# Reading mutations in a minibinder against a Halothiobacillus protein

The starting design is a 76-residue, three-helix minibinder that rests against a mostly helical surface of a chemoreceptor zinc-binding domain-containing protein from an unclassified Halothiobacillus.

Target sequence: MGMLNWLKARLSGDQTSELILKKGEEELHGLNLKEALDAHEAWNTRLKSILAGTSTESIQVSEIAQDCNCHLGKWIYGSGKKSHSSYEEYAILRKTHAEFHLCAGEILMEHQAGNHDVAENLLKSKFRNLSNRIQLDLVRLFTKA

Starting design: MTEKEALEKIVELVEEYFERLSKIKDEEEYDRVLDELMNKVFDLFREAGMHYSLRALSIAKDIYTFFEEEAKRKFQ

Here is the predicted structure of the unmutated complex.
């Protein structure tokens, strides 16, 4: 069946077409999908608040650029590595997540240097792409495993 | 924006990008345009209050996967 017919069925309100994750599929070993996504959104909001000057938080570029300290990063290098390191989807997620943190570090660095146009462009382009891809990579991993 | 309105806009958006992507011969351009589509899809979900819902993310994942598989066939 063609992509458009498939898409229309997914979006029609048909329960069988709309339900992708079952209740048991929301958990991996030590990682809840909704909690991971919520933590990711909170992290994005935190960065944007720092850039807007509405946060008094003092943070280092090196801290932002490290991919091992956030909620998802702790899983990736902890229990997720032990349980899922053989999955291609895990490797893809780990790579995308590392690139996301490096991009965030670059944004903060440019912002602190006074290069606000460069920081804003990265935020709206590369960072946005990577943020969205983390979400897609997570869903793929959860539905594969 | 309501969930129904966002989903209707997503159908229109995907139809538009399907035509556009089918004509692209450069893989790098294809990837950029696909990223552009997905950014717009996520924006529509956000405007409808659906962002990070399992339903919305599953739909987004299936859209992206479809075009990723089309790219594999196209650019071999």

Binder helices 1 and 3 hold the target's N-terminal stretch, including Met3, Leu7 and Arg10. Helices 2 and 3 lie along the target helix that carries Arg128, Leu136 and Arg140. Every structure and binding effect here is computed, with none measured in a laboratory.

Each variant is made from the template, the best design so far, and compared with it. Mutations always refer to the binder.

## Variant 1

Problem: Would swapping the template for the I63S/E68S variant improve binding?

Solution: No, a large setback is predicted. In helix 3, Ile63 touches target Leu7 and Glu68 pairs with target Arg140. Serine supplies neither hydrophobic bulk nor charge, but the variant cannot be placed reliably on the target, and neither mutation can be blamed alone.

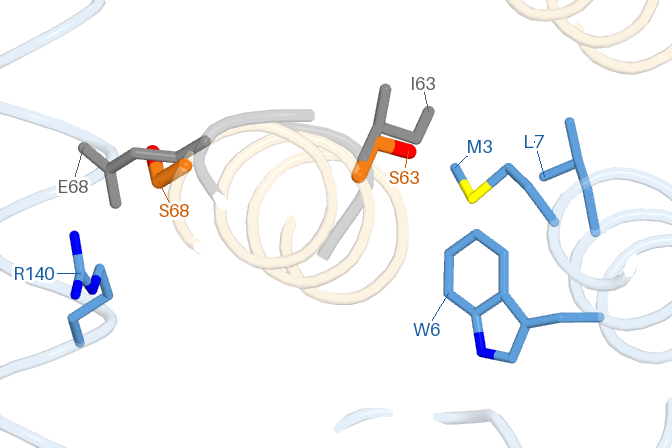
I63S/E68S near target Met3, Trp6, Leu7 and Arg140, with old side chains gray, new ones orange and target residues blue. The close-ups each come from a single predicted structure, whose polar contacts are dashed; the discussion ignores those that don't recur across predictions.

## Variant 2

Problem: Is F18Y/F42Q a favourable change for binding?

Solution: It is predicted to be neither favourable nor harmful. Either ring at binder position 18 meets target Met3. In helix 2, Phe42 covers target Asn132, Gln135 and Leu136, whereas Gln42 keeps only Asn132, hydrogen bonding to its backbone. Binder Met38 now covers that leucine, which may compensate.

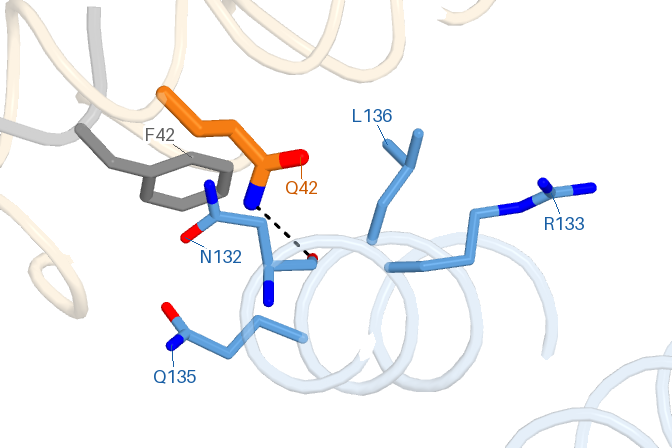
F42Q beside target Asn132, Arg133, Gln135 and Leu136.

## Variant 3

Problem: Would F42Q/I63W hurt how the binder sticks?

Solution: Yes, it is predicted to hurt badly, leaving no dependable binding arrangement. Since glutamine at 42 is tolerated in variant 2, tryptophan may be too bulky where Ile63 meets target Leu7, although the combination could also be responsible.

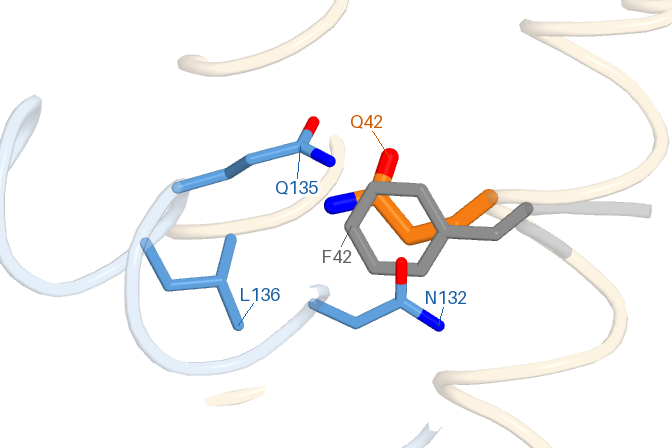
F42Q with target Asn132, Gln135 and Leu136.

## Variant 4

Problem: Is N39Q neutral as far as binding goes?

Solution: Yes, it is modelled as neutral. Asn39, in helix 2, hydrogen bonds with target Arg128, Asn129 and Asn132. The longer glutamine still leans on target Arg128 but bonds only to Asn129, suggesting that the full network is dispensable.

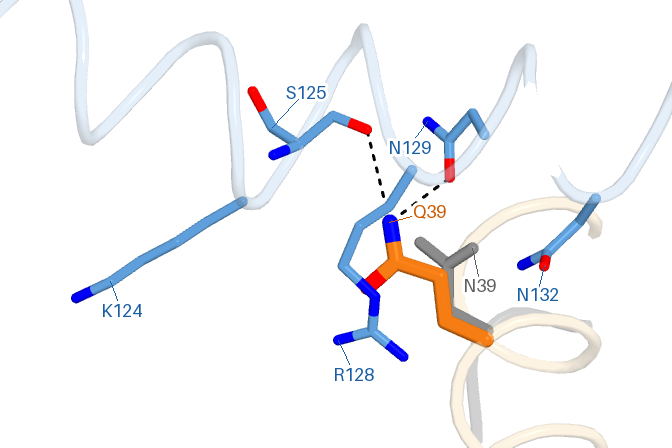
N39Q among target Arg128, Asn129 and Asn132.

## Variant 5

Problem: Which label fits K61L: beneficial, detrimental or neutral?

Solution: Beneficial, by prediction. Lys61, in helix 3, lies against target Val139 and Arg140. Leucine keeps both contacts and adds target Leu136. It probably suits this hydrophobic patch better, and it removes a positive charge beside an arginine. This variant becomes the template.

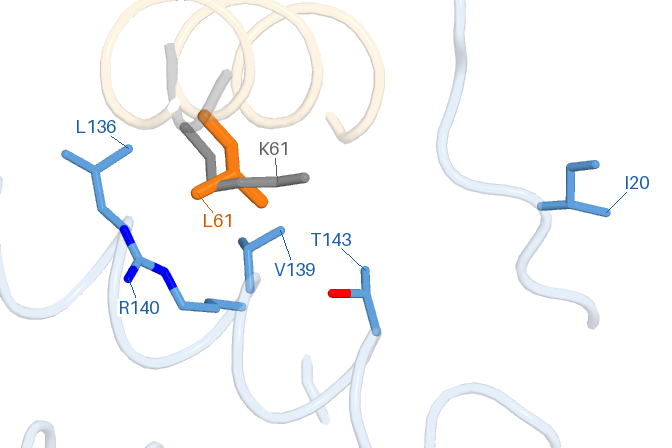
K61L facing target Leu136, Val139 and Arg140.

## Variant 6

Problem: Would replacing the template with E19M/F42Y be an improvement?

Solution: No, a setback is expected. Position 19, in helix 1, has no lasting target contact with either side chain. Tyr42 retains target Asn132 but gives up phenylalanine's contacts with Gln135 and Leu136. The added hydroxyl may fit poorly, though its effect is not isolated.

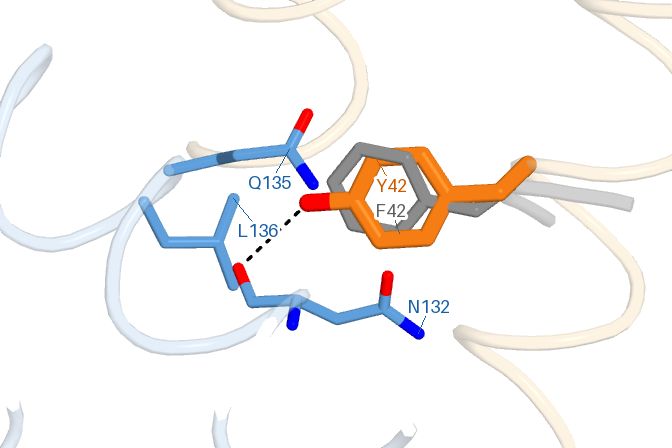
F42Y beside target Asn132, Gln135 and Leu136.

## Variant 7

Problem: Could L57M/E68Y be called favourable for binding?

Solution: No, it is computed to be unfavourable. In helix 3, Met57 keeps leucine's contact with target Val139 but trades target Leu37 for Gln135. Tyr68 loses glutamate's salt bridge to target Arg140 and finds no other partner. Either mutation could contribute to the decline.

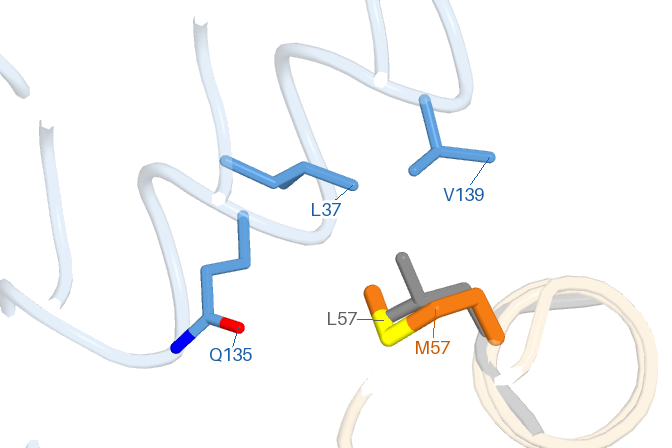
L57M among target Leu37, Gln135 and Val139.

## Variant 8

Problem: Would D35Y weaken the binder's hold?

Solution: No, little effect is predicted. Asp35, in helix 2, touches target Asn129 and forms a salt bridge with Arg133. Tyrosine instead hydrogen bonds to that arginine and rests against it and target Leu136 as the binder shifts. New packing seems to offset the lost charge pair.

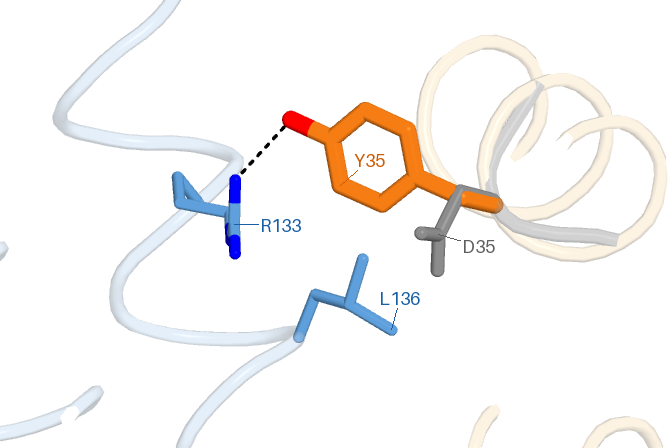
D35Y near target Arg133 and Leu136, with the old binder laid onto the new pose.

## Variant 9

Problem: Is F18M/L61M a neutral change for binding?

Solution: No, it is predicted to be strongly detrimental. Met18 meets target Met3, as phenylalanine does. Met61 keeps target Val139 and Arg140 but loses Leu136, the contact leucine gains in variant 5. That suggests leucine's branched shape matters, although losing the ring at 18 may also be costly.

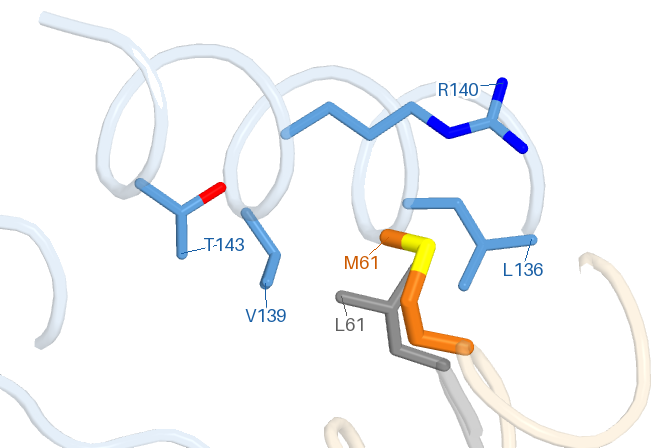
L61M facing target Leu136, Val139 and Arg140.

## Variant 10

Problem: Is F42E beneficial, detrimental or neutral?

Solution: Detrimental, and severely so in the prediction, which yields no trustworthy complex. This lone mutation removes the ring covering target Asn132, Gln135 and Leu136. Because the similarly sized glutamine is tolerated in variant 2, burying a negative charge is a plausible cause.

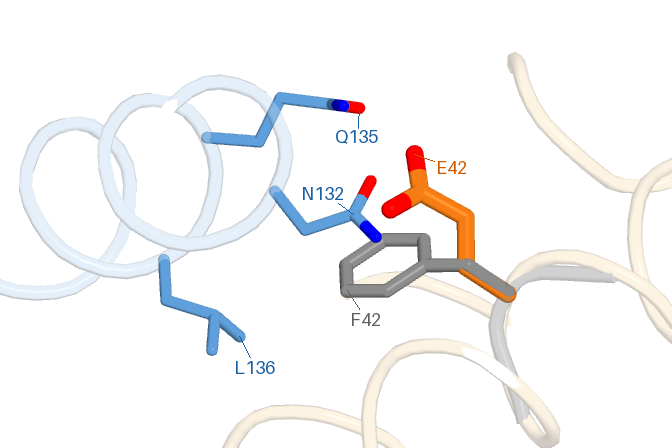
F42E near target Asn132, Gln135 and Leu136, with the variant laid onto the earlier design's pose.

## Variant 11

Problem: Would switching to M38I/D43E improve on the template?

Solution: No, it is a lateral change in predicted binding. In helix 2, both methionine and isoleucine at 38 only graze target Leu136. Asp43 forms a salt bridge with target Arg128, which the longer glutamate merely brushes, so that bridge appears nonessential.

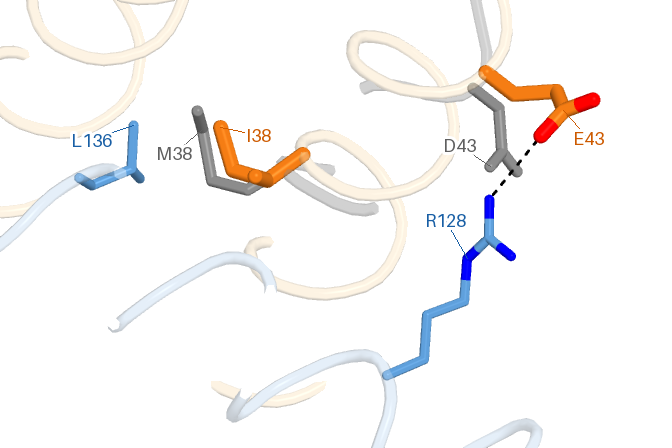
M38I/D43E with target Arg128 and Leu136.

## Variant 12

Problem: Does Y52F count as favourable for binding?

Solution: It is modelled as neutral, neither helpful nor harmful. Tyr52, in the loop before helix 3, contacts target Glu41 and Gln135. Phenylalanine keeps both and adds target Leu37, suggesting that the hydroxyl contributes little in this template.

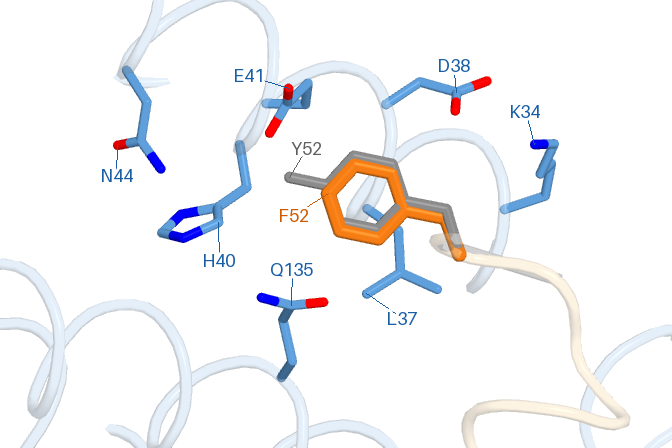
Y52F among target Leu37, Glu41 and Gln135.

## Variant 13

Problem: Would L54Q/D62N hurt binding?

Solution: Yes, it is expected to hurt. In helix 3, Leu54 nestles against target Leu19 and Leu21; glutamine loses the latter while hydrogen bonding to target Glu26. Asn62 touches target Trp6 but lacks aspartate's salt bridge to Arg10. Lost hydrophobic contact and lost charge are both plausible costs.

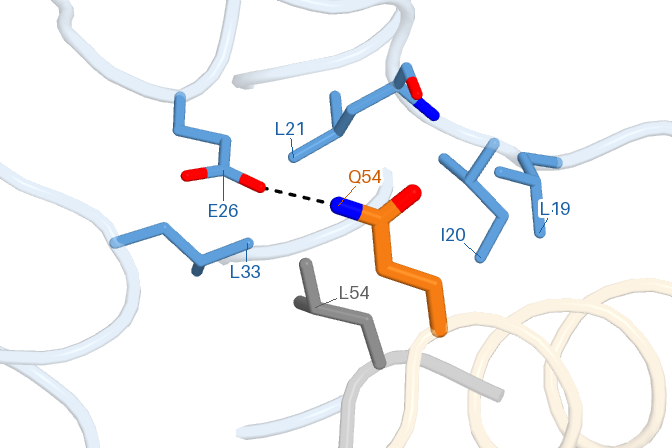
L54Q near target Leu19, Leu21 and Glu26.

## Variant 14

Problem: Is F18Y/T65D neutral for binding?

Solution: No, it is predicted to be beneficial. Tyr18 keeps phenylalanine's contact with target Met3. In helix 3, Thr65 hardly reaches target Arg140, whereas Asp65 forms salt bridges with target Arg140 and Lys144, and binder Glu68 loses its bridge. An acid at this basic patch is a plausible explanation, but T65D is not tested alone. Both mutations enter the template.

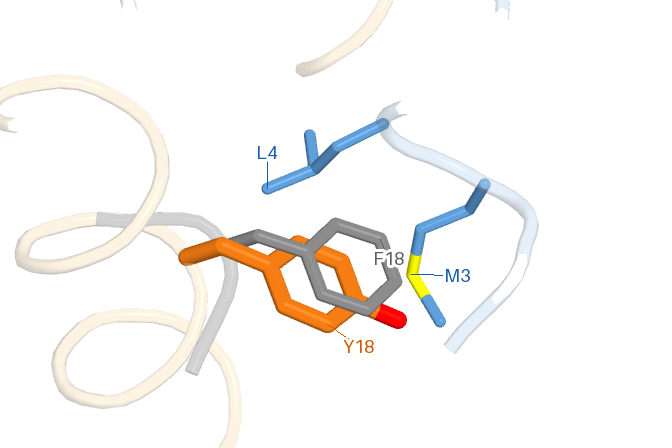
F18Y beside target Met3 and Leu4.

## Variant 15

Problem: Which describes R46K/D62N: beneficial, detrimental or neutral?

Solution: Detrimental, according to the prediction. Neither arginine nor lysine at 46, in helix 2, engages the target consistently here. Asn62 keeps target Trp6 but loses the salt bridge to Arg10, and binder Ser58 loses its hydrogen bond to that arginine. Both D62N variants fare worse, suggesting that the charge matters, though each has a second mutation.

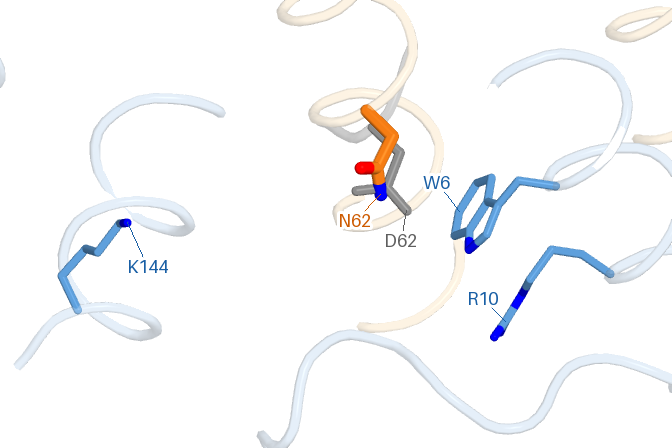
D62N with target Trp6, Arg10 and Lys144.

## Variant 16

Problem: Would trading the template for E3P/E68R improve binding?

Solution: Yes, an improvement is predicted. Near the start of helix 1, Glu3 has no stable target partner, while proline rests on target Ile20. Position 68 stays disengaged before and after. Elsewhere, binder Leu7 gains target Leu19 and binder Arg46 pairs with target Glu41. Added hydrophobic contact may help, but the credit cannot be divided. Both mutations are carried forward.

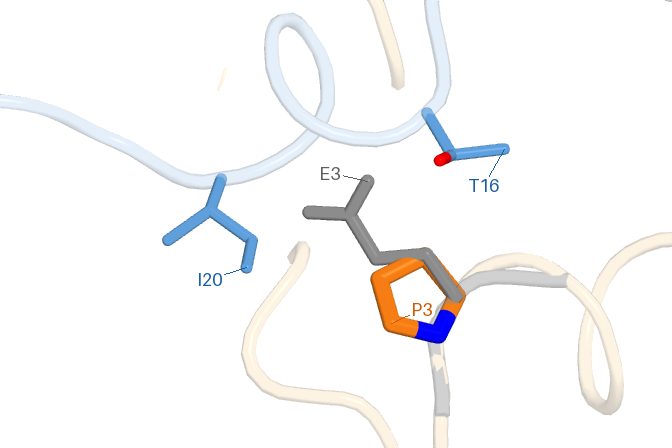
E3P near target Thr16 and Ile20, with the old binder laid onto the new pose.

## Variant 17

Problem: Is V11L a favourable mutation for binding?

Solution: It is computed to be neutral. Binder Val11, in helix 1, touches target Leu7, and leucine extends to target Lys8 as well. The site seems to accept a larger hydrophobic side chain without rewarding it.

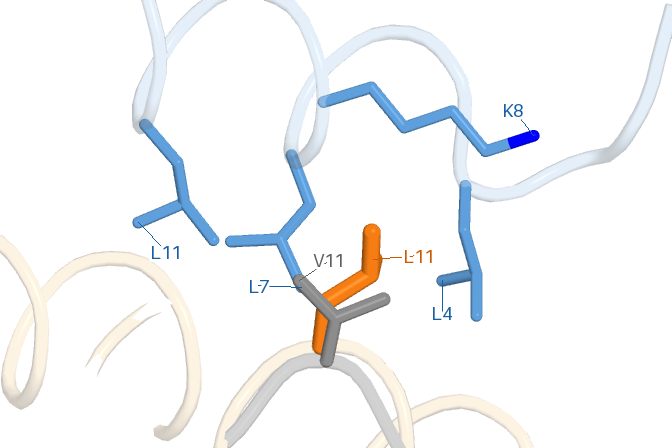
V11L among target Leu4, Leu7, Lys8 and Leu11.

## Variant 18

Problem: Would L54I harm the binder's grip?

Solution: No, no real effect is expected. Leu54 now contacts target Leu28, Leu33 and Val139, and isoleucine exchanges Leu33 for target Thr143. Similar size and hydrophobicity probably explain the tolerance. The template stays.

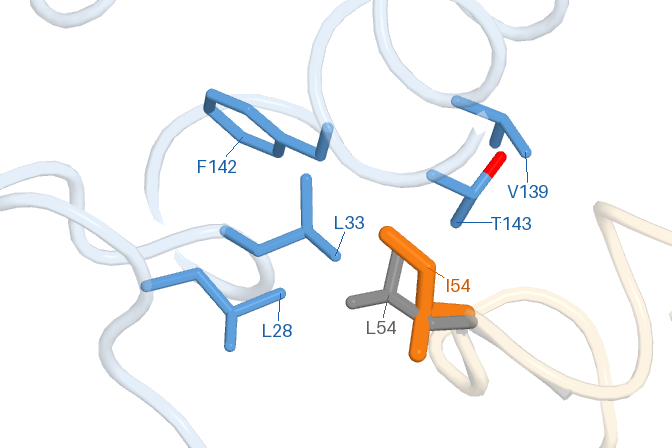
L54I with target Leu28, Leu33, Val139 and Thr143.

## The resulting design

The best design is variant 16, which carries E3P/F18Y/K61L/T65D/E68R and is predicted to bind far better than the start.

Final sequence: MTPKEALEKIVELVEEYYERLSKIKDEEEYDRVLDELMNKVFDLFREAGMHYSLRALSIALDIYDFFREEAKRKFQ

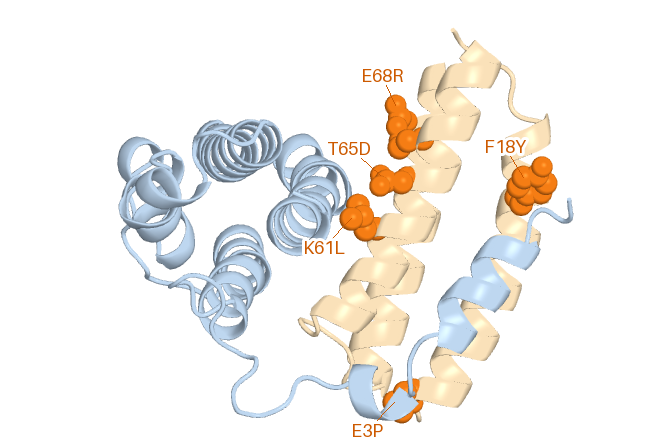
The whole final complex, with the target pale blue, the binder pale orange and side chains that differ from the start as orange spheres.

## What this target wants

The predictions favour hydrophobic cover around target Leu136 and Val139. The clearest evidence supports leucine at binder position 61 and phenylalanine at 42, while Leu54 and Leu57 extend that surface. They also favour designs with acids facing the target's basic residues, notably binder Asp62 at target Arg10 and binder Asp65 at target Arg140, although this rests on paired mutations.

Along the target's N-terminal region, the favoured design uses binder Pro3, an aromatic ring at 18 and Ile63. Conservative changes at binder positions 11, 38, 39, 43, 52 and 54 make little predicted difference.

The predictions argue most directly against glutamate at 42. With less certainty, since other mutations accompany them, they also disfavour tyrosine at 42, glutamine at 54, methionine at 18, 57 or 61, asparagine at 62, and serine or tryptophan at 63.